Scientist: The target is a PD(D/E)XK endonuclease domain-containing protein from a marine sediment metagenome, possibly one domain of it. Target sequence: MKMHSVTKGKRSELYVMAILLENGFKVFQTLADTEGIDCIVQGQGNKFYPIQIKSRAEFTKGDVVDVYDFTSDMFIIIYDVLTKKYWIIPSNDYQRLSKQEILKNGTPRYRLTWKKNRHELEKYEGEKGIEVFKSRVCPTTP
The binder is a 76-residue minibinder. Starting sequence: MKPSDFTVDEIADALFVALVAFQDLVAAGKPNPTKEEARAAVEKVQKENGIKSKFSLELFKKAFKKSKPGVIVFEN

Backbone model:
């Protein structure tokens, strides 16, 4: 019996939060599990931006990322633990790049296939992703 | 916003320690710990996980000062 898979998931989320903190962002963490929101960043003008983090120990060709709920100001951050690569994607861009299916229970599933979108995803990777994020949450920040 | 003096890995370790220590104190009925209780909680988590970051206690103190019930605030 083991619980480390849950712990591994949280450690990955904390690494993403550390990236945000290193880049000067103020990060809010809820103590109760808030479905679809892993942390929140405060931007210019007291506006808050929810973050959903999707991580894997290793992304391979054909892996998918599923998101089930968005808000208009949300960012999806994808993190590959093995390579330490990350992508910061505004939710409307994620929605555009993903395939939507309506599940039997009536909820949508937004599935992003990594291989299929690899070239498009490059503009959200690493430092480029940070710049996209800064431009949206702190538009006057250089 | 000031550049961090710590690597991302060091910040991640500090976040882990601070978060777990905060959760442990709340679970123990100590949402307003003394300085000694806070240090003990942080040191316990550090020891249990082999983490030596001195940033953990400073991050915990900043988070505790700004946090509200149910929400922890982290800033560099």
């Amino acid at each position: 019996m083991k619980m480390h898979s849950v712990t591994k998931g949280k450690r990955s989320e904390l690494y993403v939060m550390a990236i945000l903190l290193e880049n000067g962002f103020k990060v809010f963490q809820t103590l109760a599990d808030t479905e679809g929101i892993d942390c929140i960043v405060q931007g210019q003008g007291n506006k808050f931006y929810p973050i959903q983090i999707k991580s894997r120990a290793e992304f391979t060709k054909g892996d998918v990322v599923d998101v089930y709920d968005f808000t208009s100001d949300m960012f999806i951050i994808i993190y590959d633990v093995l390579t330490k690569k990350y992508w910061i994607i505004p939710s409307n861009d994620y929605q555009r790049l993903s395939k939507q299916e309506i599940l039997k229970n009536g909820t949508p599933r937004y599935r992003l296939t990594w291989k299929k979108n690899r070239h498009e995803l490059e503009k959200y990777e690493g430092e480029k992703g940070i710049e996209v994020f800064k431009s949206r949450v702190c538009p006057t920040t250089p | 916003m000031k550049p961090s003096d710590f690597t991302v890995d060091e910040i991640a370790d500090a976040l882990f320690v601070a978060l777990v220590a905060f959760q442990d104190l709340v679970a123990a009925g100590k949402p307003n710990p003394t300085k000694e209780e806070a240090r003990a909680a942080v040191e316990k988590v550090q020891k249990e996980n082999g983490i030596k970051s001195k940033f953990s206690l400073e991050l915990f103190k900043k988070a505790f000062k700004k946090s509200k019930p149910g929400v922890i605030v982290f800033e560099n």

Scientist: Where on the target does the binder sit?

Colleague: On a helix running from about Lys10 to Glu22, the neighboring strand Val27 to Thr30, and loops around them. The helix shows the binder a greasy stripe, Leu14, Met17, Ala18 and Leu21, edged by charged residues such as Lys10, Arg11 and Glu22. The binder covers it with its first helix, while its C-terminal strand forms backbone hydrogen bonds with target residues Val27, Gln29 and Leu31. Every structure and every ranking here is computed; no measured affinity backs any of it.

Scientist: Start with L15N. What does binder Leu15 do before the change?

Colleague: It sits mid-helix and packs on target Leu14, Met17, Ala18 and Leu21, the heart of the stripe. The variant ranks far worse than the starting design, which stays the running best. Asn15 has no confidently modelled position. The likely reason is polarity: asparagine's amide is a poor match for four nonpolar neighbors.

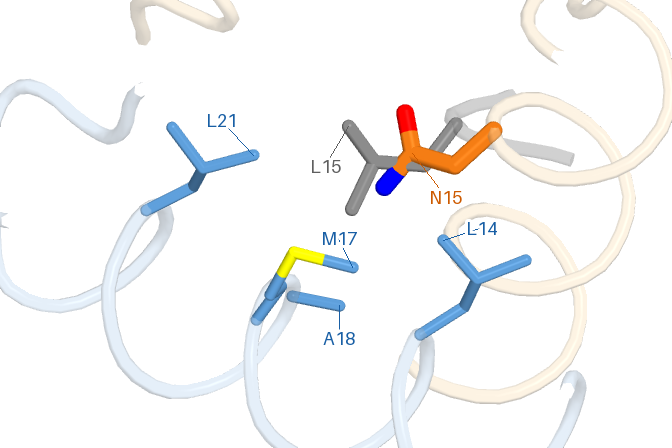
L15N close-up, with the old side chain in gray, the new one in orange and target residues Leu14, Met17, Ala18 and Leu21 in blue. Only one of the repeated predictions is pictured each time, with dashes for its possible hydrogen bonds; the text goes by what most predictions agree on, which may be fewer bonds.

Scientist: Next is F74L, on the binder's strand. This one stays nonpolar.

Colleague: Phe74 packs on target Met17, Leu21 and Gln29, and its backbone hydrogen-bonds with Val27. With leucine there, predicted affinity decreases by a large margin, so the change is dropped. Leu74 keeps the backbone bond and touches Leu21 and Val27, but loses Met17 and Gln29. The smaller side chain probably covers too little of the surface the ring reached.

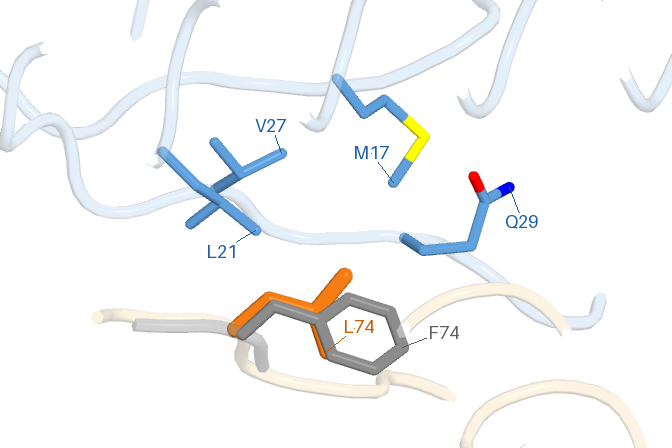
F74L close-up, with target residues Met17, Leu21, Val27 and Gln29.

Scientist: Then two changes together, D9K and I72R. What are the old residues doing?

Colleague: Asp9, on the first helix, forms a salt bridge with target Lys84. Ile72, on the strand, packs on Leu31 and shares a backbone hydrogen bond with Gln29. The double variant is predicted to weaken binding greatly, and the starting design remains the running best. Neither new side chain is placed with confidence. D9K puts a positive charge where a negative one faced a lysine, and I72R puts a charge beside a leucine; either could hurt, and this variant can't divide the blame.

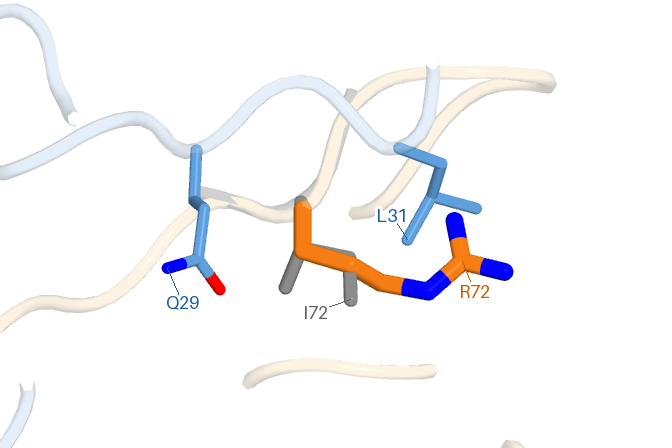
I72R close-up, with target residues Gln29 and Leu31.

Scientist: What about I51V? Ile51 is in a loop.

Colleague: It has no steady contact with the target. The variant ranks level with the running best, so it isn't carried forward. Val51 makes no steady contact either, which fits a small nonpolar swap away from the interface.

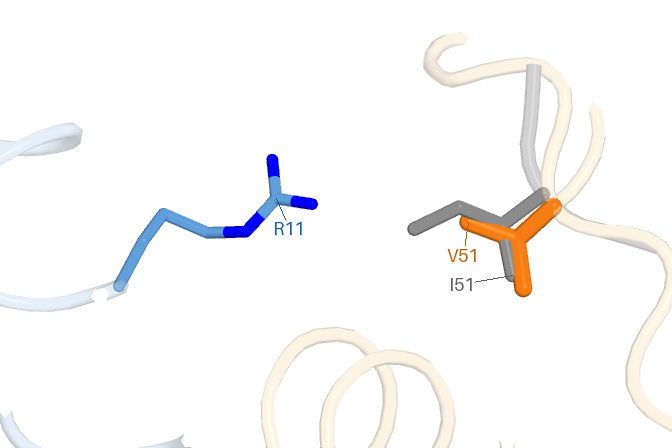
I51V close-up, with target residue Arg11.

Scientist: P3Y is also in a loop, near the binder's N-terminus. Does Pro3 touch anything?

Colleague: Nothing steadily. Here the variant ranks better, and P3Y is carried forward in a new running best. Tyr3 now packs on target Leu21, so an aromatic ring probably adds nonpolar contact at the end of the stripe. Elsewhere, Phe74 loses its contact with Gln29, and binder Lys66 no longer sits close to the like-charged Lys26.

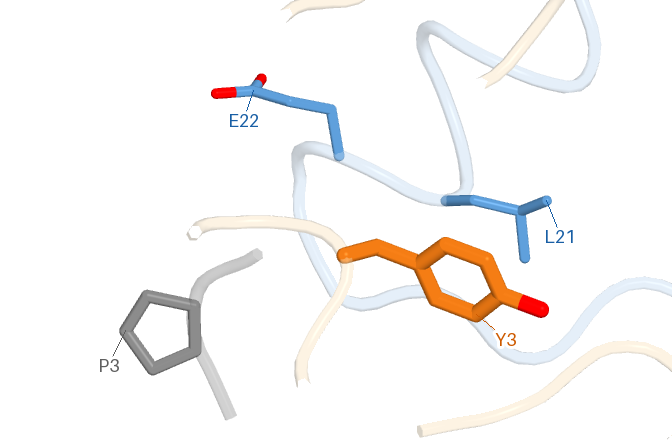
P3Y close-up, the old binder laid onto the new pose, with target residues Leu21 and Glu22.

Scientist: On that background, M1E and L57Q come together. Are those at the interface?

Colleague: Not in the running best. Met1 packed on target Gly24 in the starting design but has no steady contact now, and Leu57, on the third helix, has none. The pair ranks worse and is not kept. Glu1 and Gln57 don't touch the target either; the one listed loss is Val8's contact with Glu22. That hardly explains the result, and the two changes can't be separated.

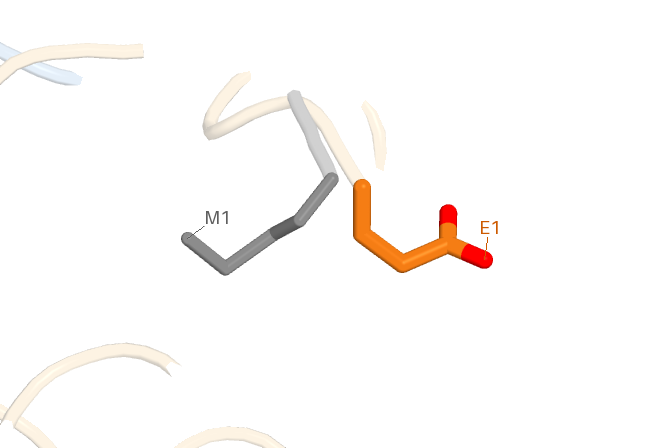
M1E close-up, with no target residue near enough to be drawn.

Scientist: Now L19E, toward the far end of the first helix. What does Leu19 contribute?

Colleague: Only a marginal contact with target Leu14. The glutamate variant is predicted to impair binding, so Leu19 stays. Yet Glu19 gains a salt bridge with Lys10 and packs on Leu31, while Val73 gives up its contact with Lys26. Opposite charges suit each other, so the new contacts alone would not suggest a loss. The reason is unclear.

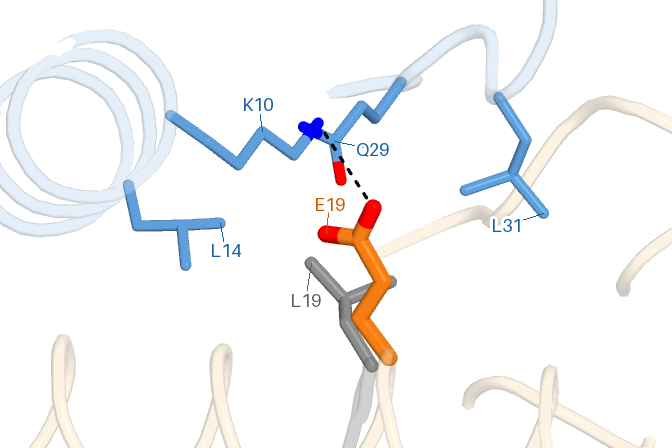
L19E close-up, with target residues Lys10, Leu14, Gln29 and Leu31.

Scientist: Does an uncharged relative do differently? This variant has L19Q, along with V17I.

Colleague: Val17 has no steady target contact, and Leu19 has the same slight touch on Leu14. Together the changes rank worse, and the running best is unchanged. Gln19 hydrogen-bonds to target Gln29 and packs on it, while Ile17 remains out of contact. Against that, Val8 loses Glu22 and Phe16 loses Arg11. Those losses may outweigh the new bond, but which change causes them is not settled.

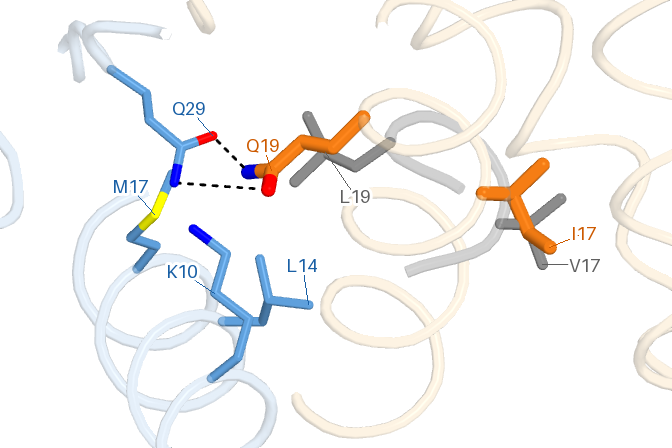
L19Q and V17I close-up, with target residues Lys10, Leu14, Met17 and Gln29.

Scientist: I11T goes back to the helix face. What does Ile11 cover?

Colleague: Target Ala18, Leu21 and Glu22. With threonine, predicted affinity decreases, and Ile11 is retained. Thr11 keeps Ala18 and hydrogen-bonds to Glu22, but no longer packs on Leu21. Other contacts appear, including an Asp9 salt bridge with Arg11, so the tally is mixed. Threonine is smaller and more polar than isoleucine, and the lost nonpolar contact is probably what counts.

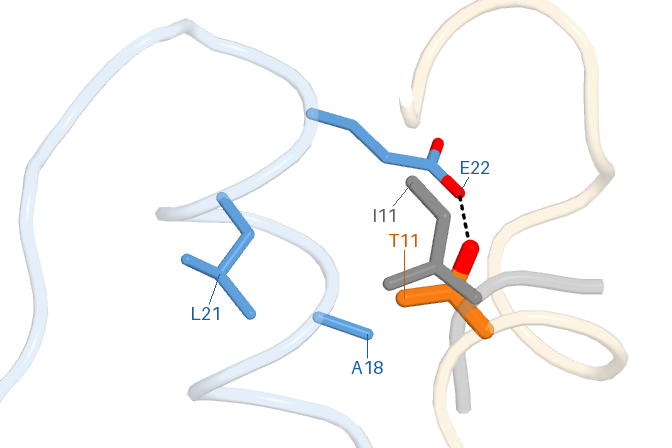
I11T close-up, with target residues Ala18, Leu21 and Glu22.

Scientist: S4L adds a greasy side chain near the N-terminus. What is Ser4 touching?

Colleague: Target Glu22, and only just. The leucine variant ranks far worse, so serine stays. Leu4 has the same faint contact with Glu22, while Val8 loses Glu22 and Ile11 loses Leu21. A nonpolar side chain gains little beside a charged one, but that doesn't account for so large a drop.

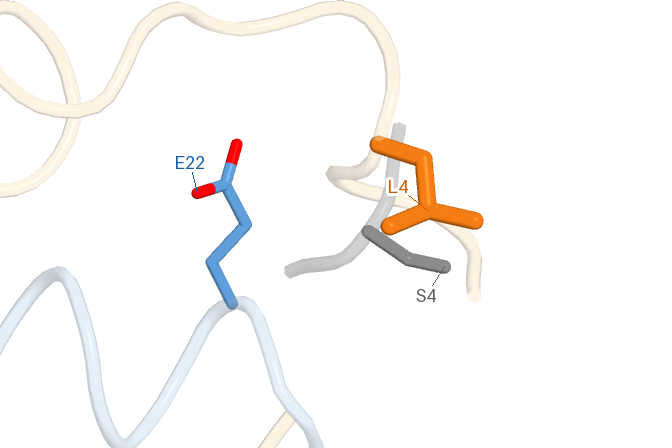
S4L close-up, with target residue Glu22.

Scientist: The next variant enlarges or alters two rings' worth of space: L15Y and F74W.

Colleague: Leu15 still packs on Leu14, Met17, Ala18 and Leu21. Phe74 packs on Met17 and Leu21, with its backbone bonded to Val27. Changed together, they are predicted to weaken binding by a wide margin, and neither is adopted. Neither new side chain gets a confident position. Two bulkier aromatics may not fit this closely packed patch, though the result can't say which one does the harm.

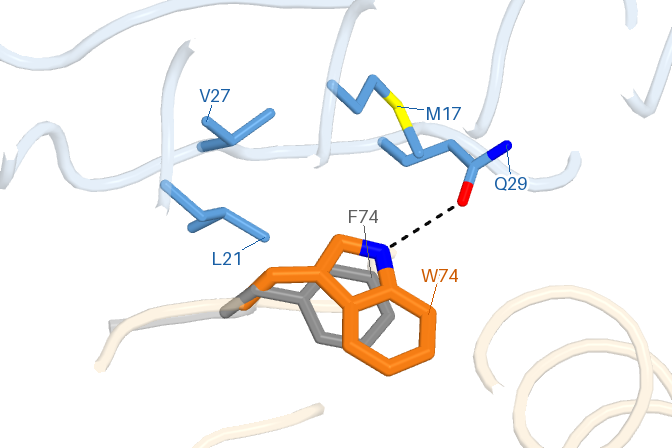
F74W close-up, with target residues Met17, Leu21, Val27 and Gln29.

Scientist: And F74Y on its own? It keeps the ring and adds a hydroxyl.

Colleague: The starting contacts are those same ones: Met17, Leu21 and the backbone bond with Val27. This variant is predicted to strengthen binding, and F74Y joins P3Y in the running best. Tyr74 keeps all of them, packs on Gln29 and hydrogen-bonds to it as well. The likely gain is a polar group meeting a polar neighbor without giving up the ring. Leu19 also picks up Lys10, and Val20 picks up Val6.

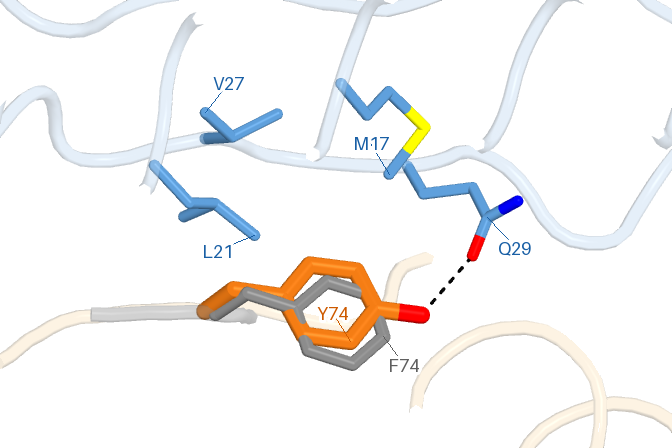
F74Y close-up, with target residues Met17, Leu21, Val27 and Gln29.

Scientist: Then V8A arrives together with the reversal, Y74F. What does Val8 hold?

Colleague: Target Tyr15, Ala18, Ile19 and Glu22, while Tyr74 has the contacts just described. The pair ranks far worse, so Val8 and Tyr74 both stay. Ala8 keeps only Tyr15 and Ile19, and Phe74 loses both contacts with Gln29. Asp9 gains salt bridges with Arg11 and Lys84, which evidently doesn't compensate. The reversal should cost something, given the previous comparison; the smaller alanine probably adds to the loss, but its share isn't isolated.

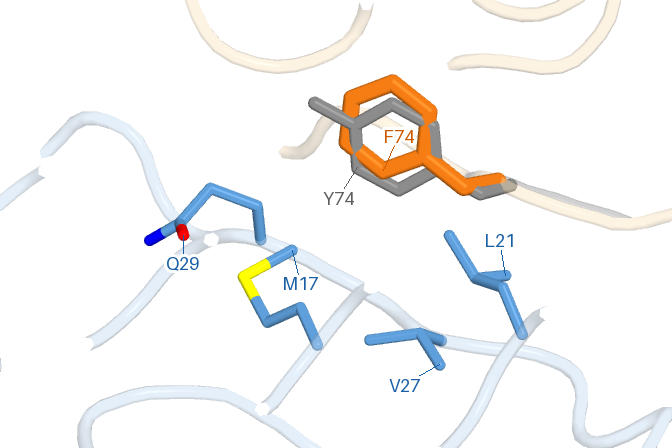
Y74F close-up, with target residues Met17, Leu21, Val27 and Gln29.

Scientist: L19E returns, now beside Tyr74 and paired with A63V. What are the old residues doing here?

Colleague: Leu19 packs on target Lys10 and Leu14, and Ala63, on the third helix, has no steady contact. This time the variant ranks better, and both changes are carried forward with P3Y and F74Y. Glu19 forms a salt bridge with Lys10, hydrogen-bonds to Gln29 and packs on Leu31; Val63 stays out of contact. Opposite charge at Lys10 is a plausible help, yet L19E alone ranked worse before Tyr74 was present. Whether Tyr74 or Val63 makes the difference is unknown.

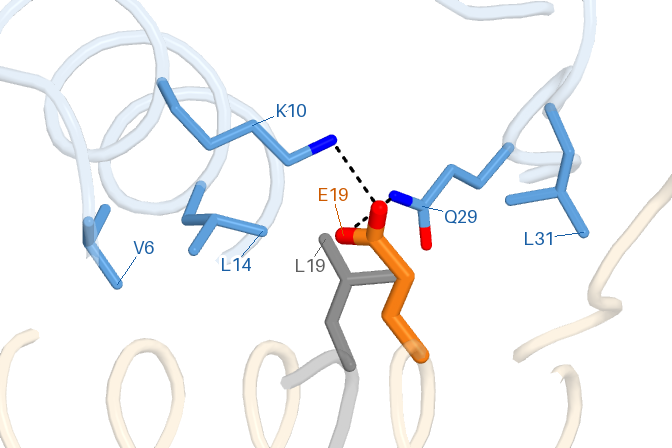
L19E close-up, with target residues Val6, Lys10, Leu14, Gln29 and Leu31.

Scientist: F16Y makes the same swap as at 74, but on the helix.

Colleague: Phe16 packs on target Met3, Val6 and Leu14. Predicted affinity is essentially unchanged, and phenylalanine is kept. Tyr16 packs on the same three residues. Its hydroxyl finds no listed partner, which may be why it brings no benefit here.

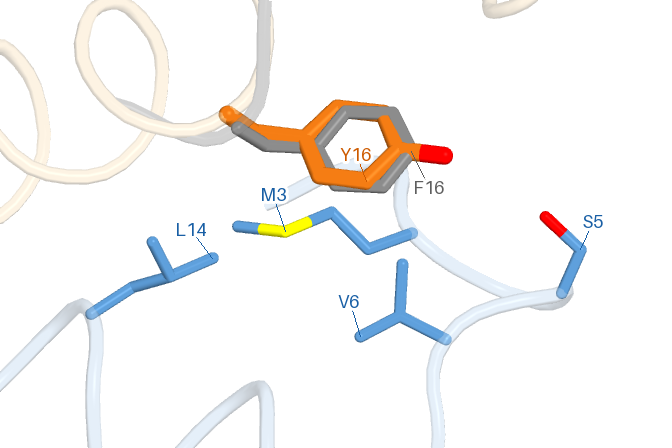
F16Y close-up, with target residues Met3, Ser5, Val6 and Leu14.

Scientist: And I72S, at the strand position seen earlier with arginine?

Colleague: Ile72 packs on Leu31 and shares its backbone bond with Gln29. Serine is predicted to impair binding severely, so the running best stands. Ser72 keeps the backbone bond but loses Leu31, as do Glu19 and Gln23. A small polar side chain probably can't replace isoleucine's nonpolar contact, even with the strand pairing intact.

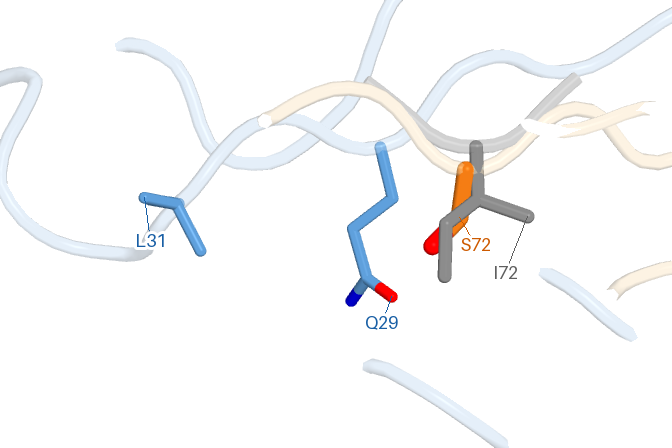
I72S close-up, with target residues Gln29 and Leu31.

Scientist: So which design finishes as the overall best?

Colleague: The one carrying P3Y, L19E, A63V and F74Y, which ranks far better than the starting design.
Final sequence: MKYSDFTVDEIADALFVAEVAFQDLVAAGKPNPTKEEARAAVEKVQKENGIKSKFSLELFKKVFKKSKPGVIVYEN

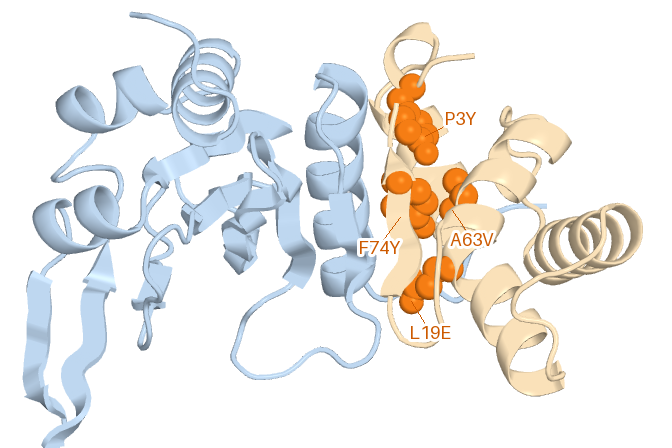
The whole final complex, target in pale blue and binder in pale orange, with the side chains that differ from the start as orange spheres.

Scientist: What does this target want from a binder?

Colleague: The predictions favor nonpolar side chains against the helix stripe: leucine at binder position 15, isoleucine at 11 and, less securely because it was tested only in company, valine at 8. Position 16 accepts phenylalanine or tyrosine equally. Tyrosine at 3 is favored over proline for reaching Leu21.

On the strand, position 72 favors isoleucine beside Leu31; keeping the backbone bond is not enough. Position 74 favors tyrosine over phenylalanine, and phenylalanine over leucine, since it needs both a ring and a partner for Gln29.

Around the rim, acids face bases: Asp9 with Lys84, Asp13 with Arg11, Glu75 with Lys26. Those pairings make chemical sense, but only Asp9 was changed, and never alone. Glutamate at 19 can pair with Lys10, though its benefit appears to depend on the surrounding design.

What the predictions disfavor is asparagine at 15, serine at 72, threonine at 11 and leucine at 4. They also warn that a new hydrogen bond or salt bridge doesn't guarantee a better ranking, particularly when nonpolar contacts are lost elsewhere.